A tryptophan on one of the target's helices, next to a phenylalanine, is the most distinctive residue of this site on the very short patch repair endonuclease from Bacilli. The designed partner is a helical minibinder of 72 residues. All structures and binding outcomes here are computed predictions, and none comes from an assay.

Target sequence: MADRITKEQRRKNMAAIRSVSKLETQFSKALWKKGIRYRRNVRKLFGSPDISIEKYKVVIFIDSCFWHKCPLHFTRPKSNQEFWDKKISRNVERDKEVTNYYEENDWNIIRFWEHEVRKDFEATVSKAVEFINNARIQKSNNRPFNKG

Starting binder sequence: MTEEEKKYKRVMAKLMKLLEELDDNSSRRYEQALMAAAYFYFNGEYEEAKESLKEAMSKGNKEAVKPILKLI

The two are predicted to dock like this:
């Protein structure tokens, strides 16, 4: 009984820390089908954005709920907590540094939580498309991006 | 200490060393896969750790990861 409850909770925790790479690939393919052309995982861009469009200064991040401490879904690791707390805290700190960098350099940055993409995939794809199109319109008209 | 315990500690030490060597220039998907691999391995989920290491190899630093994968 207690073993089964512990095993079930372990499986839920392990599912929560599964790689987001497949989800990211599905998200990218959906953008491609909608005519969006991009680069993936460009490491020379600060923070290695999952999707980038340098021409329009757009970067998109899909953040793991577990590894980036999502307020709603973060589950603290059960073992080696000091080690994992330090690593996860560094991820959170780096996320802020990366976001600030792109905002200060007039990039169009948007971050999605993994759970948002999983909950309503089509809605998050639509949000990204609108975000990218706004950036394209902004450059075409030489107007400042997203004043509101 | 048993041979299994020696292997466990060796693999964990190698994984933790790779995690300590990460910096701001590391691929975020490589880092995430490596973190997942270490987490799974420490908790005795060896098949999941192998899958995570294979993903880490595909995202970068194949030469550092491959020897660890062979040990598991």
């Amino acid at each position: 009984m207690a073993d089964r409850i512990t095993k079930e909770q372990r499986r839920k925790n392990m599912a929560a820390i599964r790689s987001v790479s497949k989800l990211e690939t599905q998200f990218s393919k959906a953008l491609w089908k909608k005519g969006i052309r991009y680069r993936r995982n460009v490491r020379k861009l600060f923070g290695s954005p999952d999707i980038s469009i340098e021409k329009y200064k757009v970067v998109i991040f899909i953040d793991s709920c577990f590894w980036h401490k999502c307020p709603l879904h973060f589950t603290r690791p059960k073992s080696n907590q000091e080690f994992w707390d330090k690593k996860i805290s560094r991820n959170v700190e780096r996320d802020k540094e990366v976001t600030n960098y792109y905002e200060e350099n007039d990039w169009n940055i948007i971050r999605f939580w993994e759970h948002e993409v999983r909950k309503d995939f089509e809605a998050t794809v639509s949000k990204a498309v609108e975000f990218i199109n706004n950036a394209r319109i902004q450059k075409s008209n030489n107007r400042p991006f997203n004043k509101g | 200490m048993t041979e299994e315990e020696k292997k466990y500690k060796r693999v964990m030490a190698k994984l933790m060393k790779l995690l300590e060597e990460l910096d701001d220039n590391s691929s975020r998907r490589y880092e995430q896969a490596l973190m997942a691999a270490a987490y799974f391995y420490f908790n005795g989920e060896y098949e999941e750790a192998k899958e995570s290491l294979k993903e880490a190899m595909s995202k970068g630093n194949k030469e550092a990861v491959k020897p660890i994968l062979k040990l598991i």

The starting design is the current lead until a variant betters it. The first variant combines T2S and M16I. The binder's Thr2 has no lasting contact with the target, while Met16, in its first helix, rests on the target's Phe83. The predicted affinity comes out ahead, and both mutations are carried forward. Ser2 also makes no lasting contact, and Ile16 still meets Phe83, so the contacts do not explain the gain.

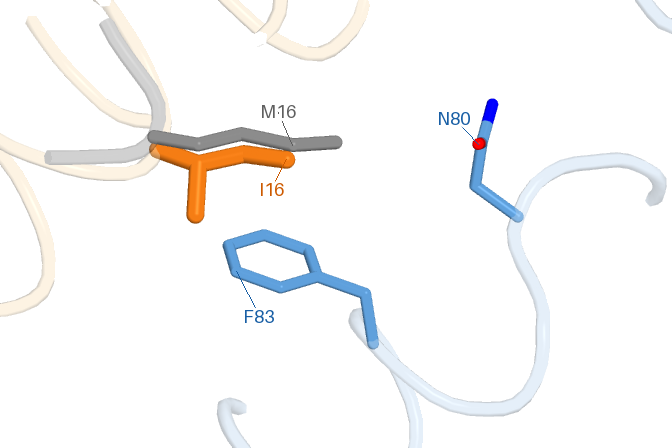
M16I beside target Asn80 and Phe83, with the old side chain gray, the new one orange and target residues blue. Here and below, any dashes link polar atoms that lie close in one sampled model; only those that persist from model to model count as bonds in the text.

E31L replaces a glutamate in the binder's second helix that forms a salt bridge with the target's Lys87. In predicted binding, the variant underperforms the current lead. Leu31 only grazes the target's Asn91. A neutral side chain cannot pair with lysine, which probably accounts for the loss despite a new backbone hydrogen bond from binder Leu19 to Lys87.

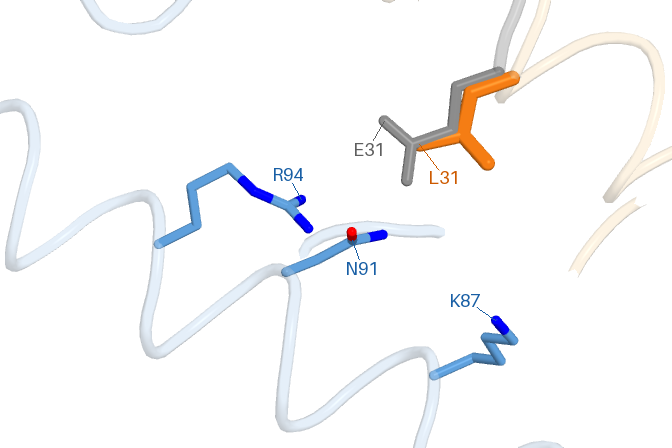
E31L with target Lys87, Asn91 and Arg94.

Next come S27Q and Y39P. The binder's Ser27 brushes target Arg43. Tyr39, in the second helix, hydrogen-bonds to target Asn13 and lies against Ile17, Phe66, Trp67, Pro77 and Trp84. The pair greatly weakens predicted binding, and the variant cannot be placed reliably on the target. Proline removes the ring and tends to disrupt helices, making it the likelier cause, though it is not tested alone.

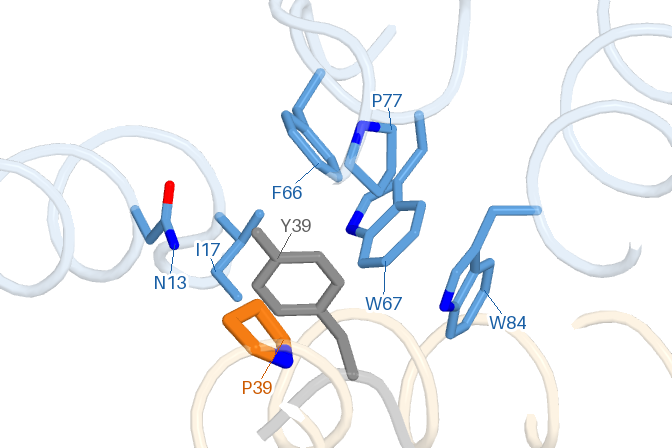
Y39P overlaid on the earlier design's pose, among target Ile17, Phe66, Trp67 and Trp84.

F42L changes a phenylalanine in the same helix that contacts the target's Asn80, Phe83 and Trp84. With this mutation, modelled binding drops sharply. Leu42 keeps only Trp84. Leucine is also hydrophobic, but it seems to lack the broad, flat face needed to span these neighbors.

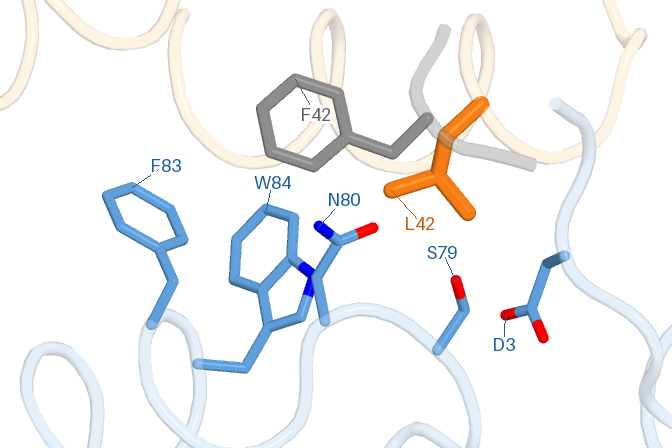
F42L with target Asn80, Phe83 and Trp84.

A36G and Y39A shrink two binder residues: Ala36, which lightly touches target Ile17 and Trp67, and Tyr39 in its largely aromatic pocket. The predicted interaction loses much of its strength against the current lead. Gly36 keeps the light contacts, but Ala39 reaches only Trp67. An emptied pocket is the likely reason, although glycine may also loosen the helix.

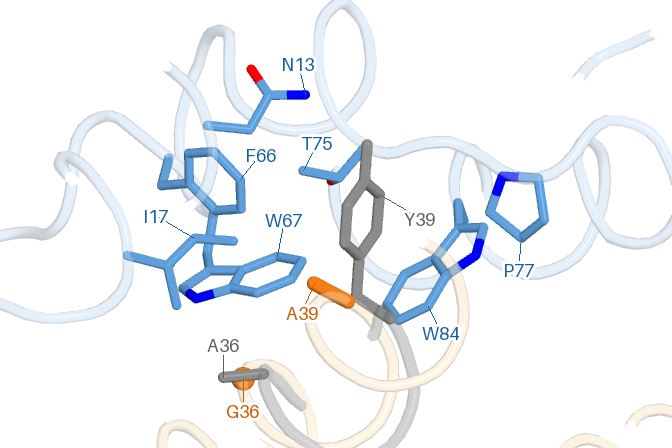
Y39A and A36G with target Ile17, Phe66, Trp67 and Trp84.

F40V alters the binder ring that covers the target's Met14 and Ile17. The computed affinity comes out behind that of the current lead. Val40 retains Met14 but loses Ile17, and binder Tyr39 now also touches Met14. Valine is presumably too short to cover both hydrophobic side chains.

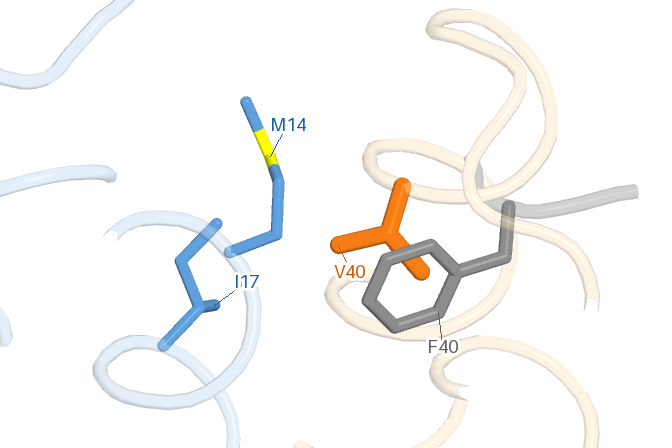
F40V with target Met14 and Ile17.

A38D puts aspartate where the binder's Ala38 sits against the target's Trp84. Predicted binding underperforms the current lead by a wide margin, and no dependable complex emerges. Pressing a larger, charged group against the tryptophan would crowd it and strip water from the carboxylate, a plausible double cost.

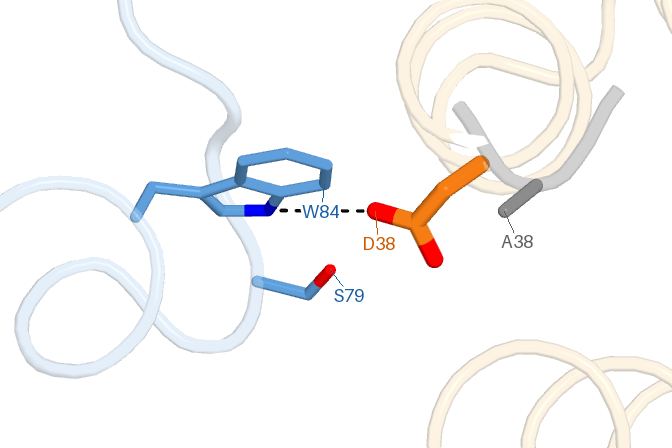
A38D with target Ser79 and Trp84.

Y8F and Y39L change two binder tyrosines: Tyr8, which skims the target's Ala2, and the pocket-filling Tyr39. Together they greatly weaken modelled binding. Phe8 has no persistent contact. Leu39 keeps target Ile17, Phe66 and Trp84 but loses Asn13, Trp67 and Pro77, and binder Phe42 slips off Trp84. Incomplete filling of the pocket is the likelier cause, though Y8F may contribute.

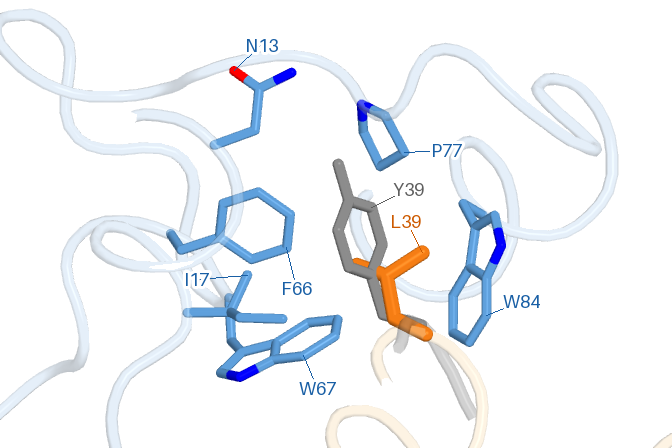
Y39L with target Ile17, Phe66, Trp67, Pro77 and Trp84.

R28N turns to the other end of the second helix. There the binder's Arg28 forms salt bridges with target Asp50 and Asp63, hydrogen-bonds to the Ile62 backbone and lies along Ser48 and Phe61, close to the like charge of Arg111. Binding falls steeply in the model. Asn28 makes only hydrogen bonds to the backbone of Gly47 and Ser48, apparently lacking the reach and charge to engage the aspartates.

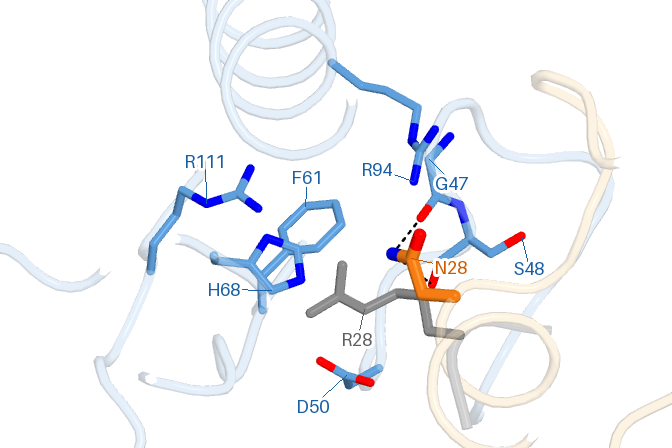
R28N with target Gly47, Ser48, Asp50 and Phe61.

Q32K and M35I alter the middle of that helix, where Gln32 rests on target Trp67 and Met35 fits among Trp67, Trp84 and Lys87. The predicted interaction loses a great deal of strength, and the variant's position on the target is uncertain. Lysine brings a charge to a tryptophan surface, while branched isoleucine is shorter and stiffer than methionine. Either could be responsible.

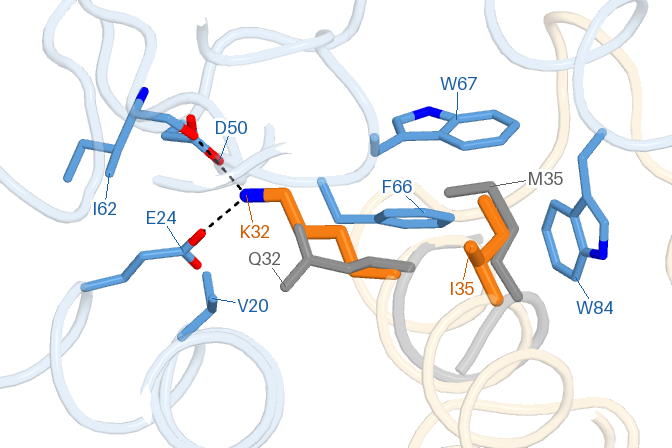
Q32K and M35I with target Phe66, Trp67 and Trp84.

L19I and Q32M change the binder's Leu19, which contacts target Phe83, and Gln32, beside Trp67. The predicted affinity comes out behind. Ile19 keeps Phe83 and adds Lys87, but Met32 leaves Trp67 for the target's Val20 and Ser64, and binder Arg29 loses its hydrogen bond to the Ile62 backbone. The disturbance around position 32 may be the cost, though the two mutations are not separated.

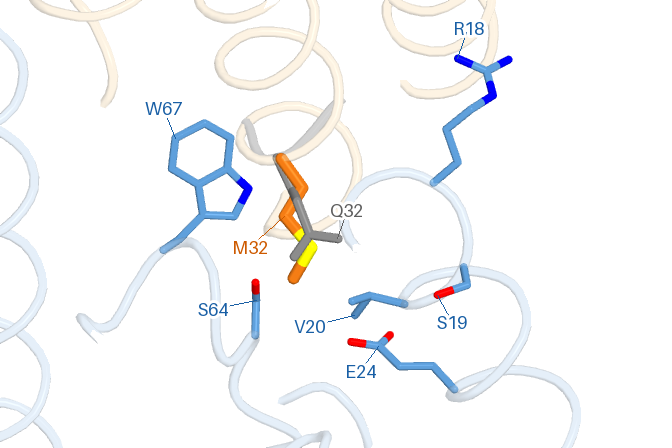
Q32M with target Val20, Ser64 and Trp67.

R28N returns alongside G44Y, pairing the salt-bridging arginine's replacement with a change at a binder loop glycine that has no regular target contact. Modelled binding falls far short of the current lead. Asn28 again reaches only the Gly47 and Ser48 backbone, Tyr44 finds no partner, and binder Glu31 loses its bridge to Lys87. R28N alone gives a large loss, so it probably suffices here.

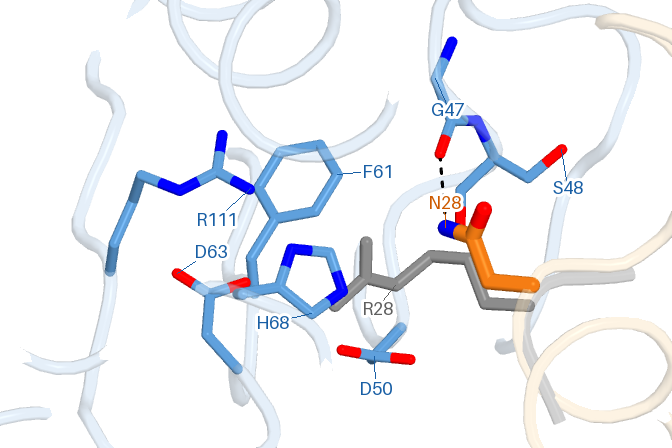
R28N with target Gly47, Ser48, Asp50 and Asp63.

R28K and F42D replace the binder's Arg28, paired with both aspartates, and Phe42, set against Asn80, Phe83 and Trp84. The combination weakens predicted binding. Lys28 keeps only the Asp50 bridge, and Asp42 trades the ring's contacts for a hydrogen bond to target Ser79. Binder Arg29 and Glu55 each lose a hydrogen bond, while Asn43 gains contacts with target Arg10 and Met14. The retained charge and new polar contacts may explain why the loss is smaller than with R28N or F42L.

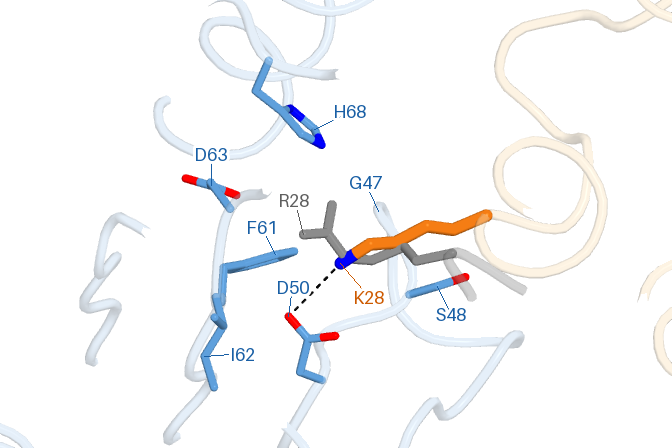
R28K with target Asp50, Phe61, Ile62 and Asp63.

L19K and R28G change the binder's leucine on Phe83 and its arginine between Asp50 and Asp63. Computed binding drops heavily, leaving no trustworthy placement on the target. Glycine offers the aspartates nothing, and lysine puts a charge beside a hydrophobic ring. Their separate shares are unknown.

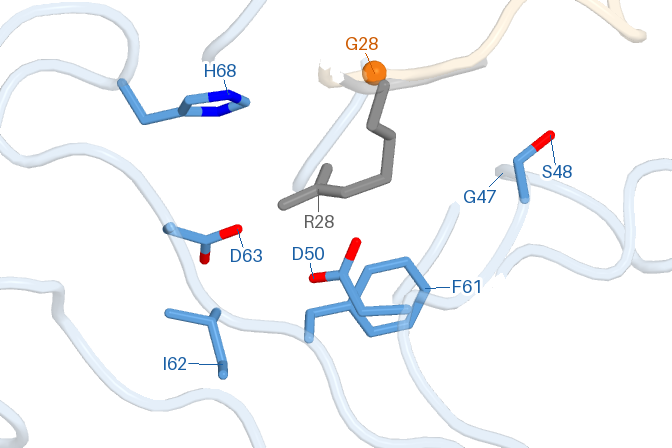
R28G overlaid on the earlier design's pose, with target Asp50, Phe61 and Asp63.

M12K and S26T affect the rim, where the binder's Met12 grazes target Asn80 and its Ser26 grazes Ser48. The predicted interaction gains strength, and this variant becomes the current lead. Both new residues make the same light contacts as the old ones, which leaves the improvement unexplained and credited only to the pair.

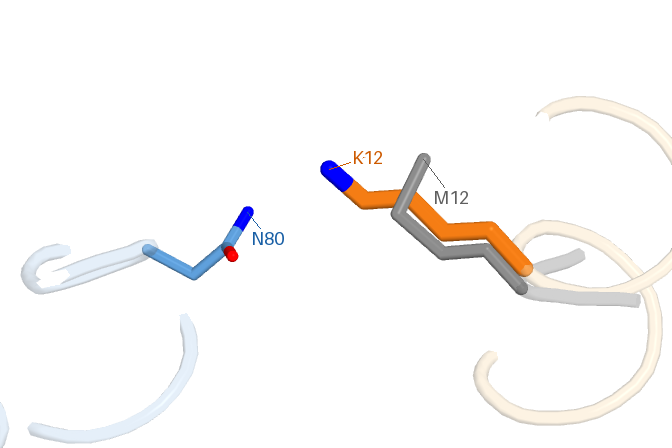
M12K beside target Asn80.

T26Y enlarges the newly installed loop threonine, which just reaches the target's Ser48. The predicted affinity comes out about even, and Thr26 stays. Tyr26 touches Ser48 just as lightly, suggesting that there is room for a ring here but little for it to grip.

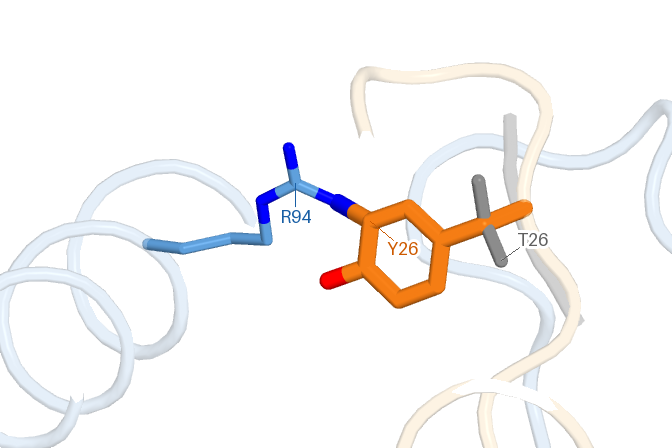
T26Y with target Arg94.

R28A and E31I remove two binder charges: Arg28, bridging target Asp50 and Asp63, and Glu31, which in the current lead bridges both Lys87 and Arg94. Predicted binding underperforms badly. Ala28 merely brushes Gly47 and Ser48, and Ile31 does the same at Asn91 and Arg94. Both sets of salt bridges are gone, and the earlier single mutations suggest that each loss contributes.

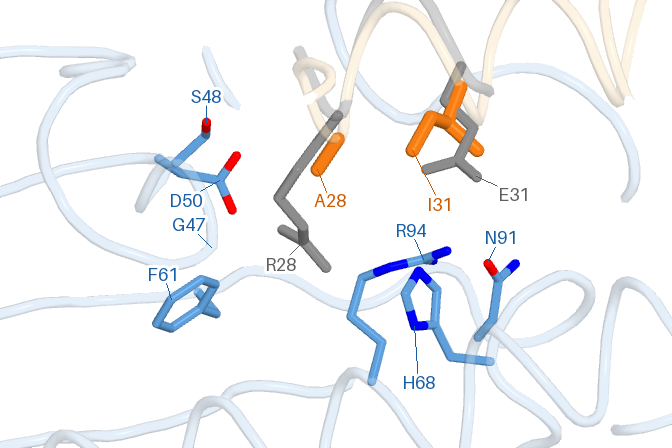
R28A and E31I with target Ser48, Asp50, Asn91 and Arg94.

D24V replaces a binder loop aspartate that forms a salt bridge with target Arg90 but also lies near the negative Glu97. The mutation strengthens predicted binding and joins the current lead. Val24 settles against the target's Phe46 and Arg94, and binder Asn25 gains a backbone hydrogen bond to Arg43. Nonpolar contact and relief from charge repulsion seem to outweigh the lost bridge.

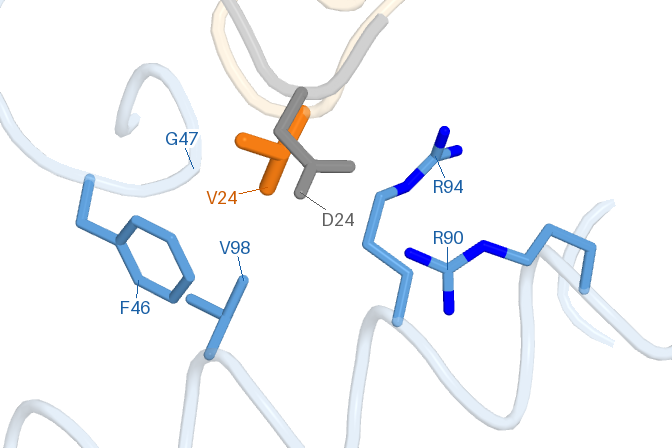
D24V with target Phe46, Arg90 and Arg94.

Y39V changes the binder tyrosine that now contacts target Ile17, Phe66, Trp67, Pro77 and Trp84. Binding drops in the model, and Tyr39 is retained. Val39 holds Ile17 and both tryptophans but misses Phe66 and Pro77, so it too appears to underfill the pocket. The loss is milder than in the other position 39 variants, but those carry second mutations and start from an earlier lead.

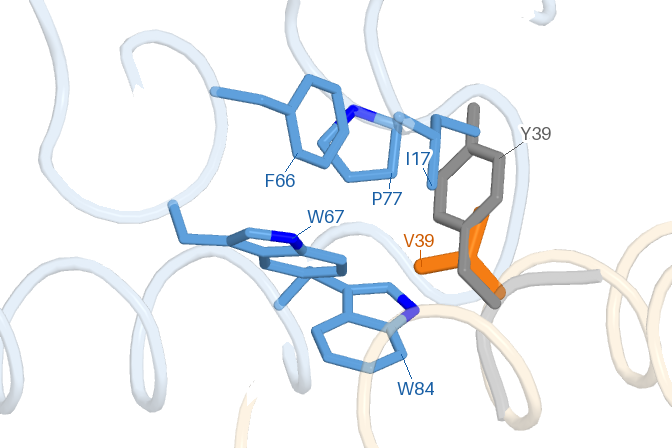
Y39V with target Ile17, Phe66, Trp67, Pro77 and Trp84.

The best design overall is the D24V variant, which also carries T2S, M12K, M16I and S26T. It is predicted to bind far better than the starting design, with a confidently modelled interface in which binder Lys12 now hydrogen-bonds to target Asn80.

Final binder sequence: MSEEEKKYKRVKAKLIKLLEELDVNTSRRYEQALMAAAYFYFNGEYEEAKESLKEAMSKGNKEAVKPILKLI

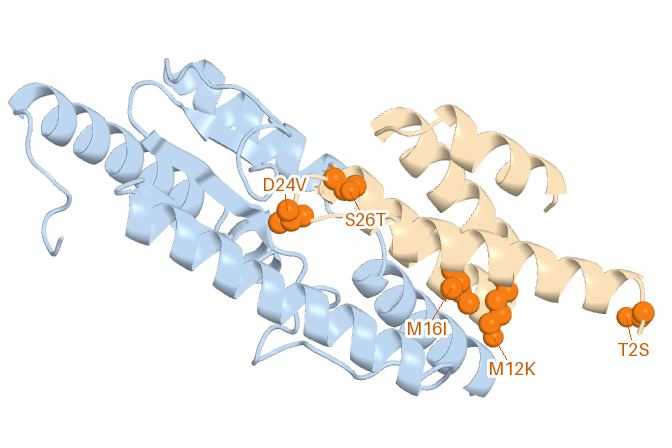
The final complex, with the target pale blue, the binder pale orange and side chains that differ from the start as orange spheres.

The predictions favor a binder whose second helix covers the target's aromatic surface while anchoring to its charges. They favor tyrosine at binder position 39 for the pocket around Phe66, Trp67 and Trp84, phenylalanine at 42 for Phe83 and Trp84, and phenylalanine at 40 for Met14 and Ile17. Position 38 suits a small nonpolar residue against Trp84. Arginine at 28 serves Asp50 and Asp63, and glutamate at 31 serves Lys87 and Arg94. Gln32, Met35 and Leu19 are worth keeping, although they are changed only in pairs.

At the rim, the predictions favor a compact hydrophobic residue at binder position 24, facing the target's Phe46, and tolerate variety at 26. They disfavor shrinking the binder's interface rings, shortening or neutralizing Arg28, making position 31 hydrophobic, and placing a charge at 38 against the target's Trp84.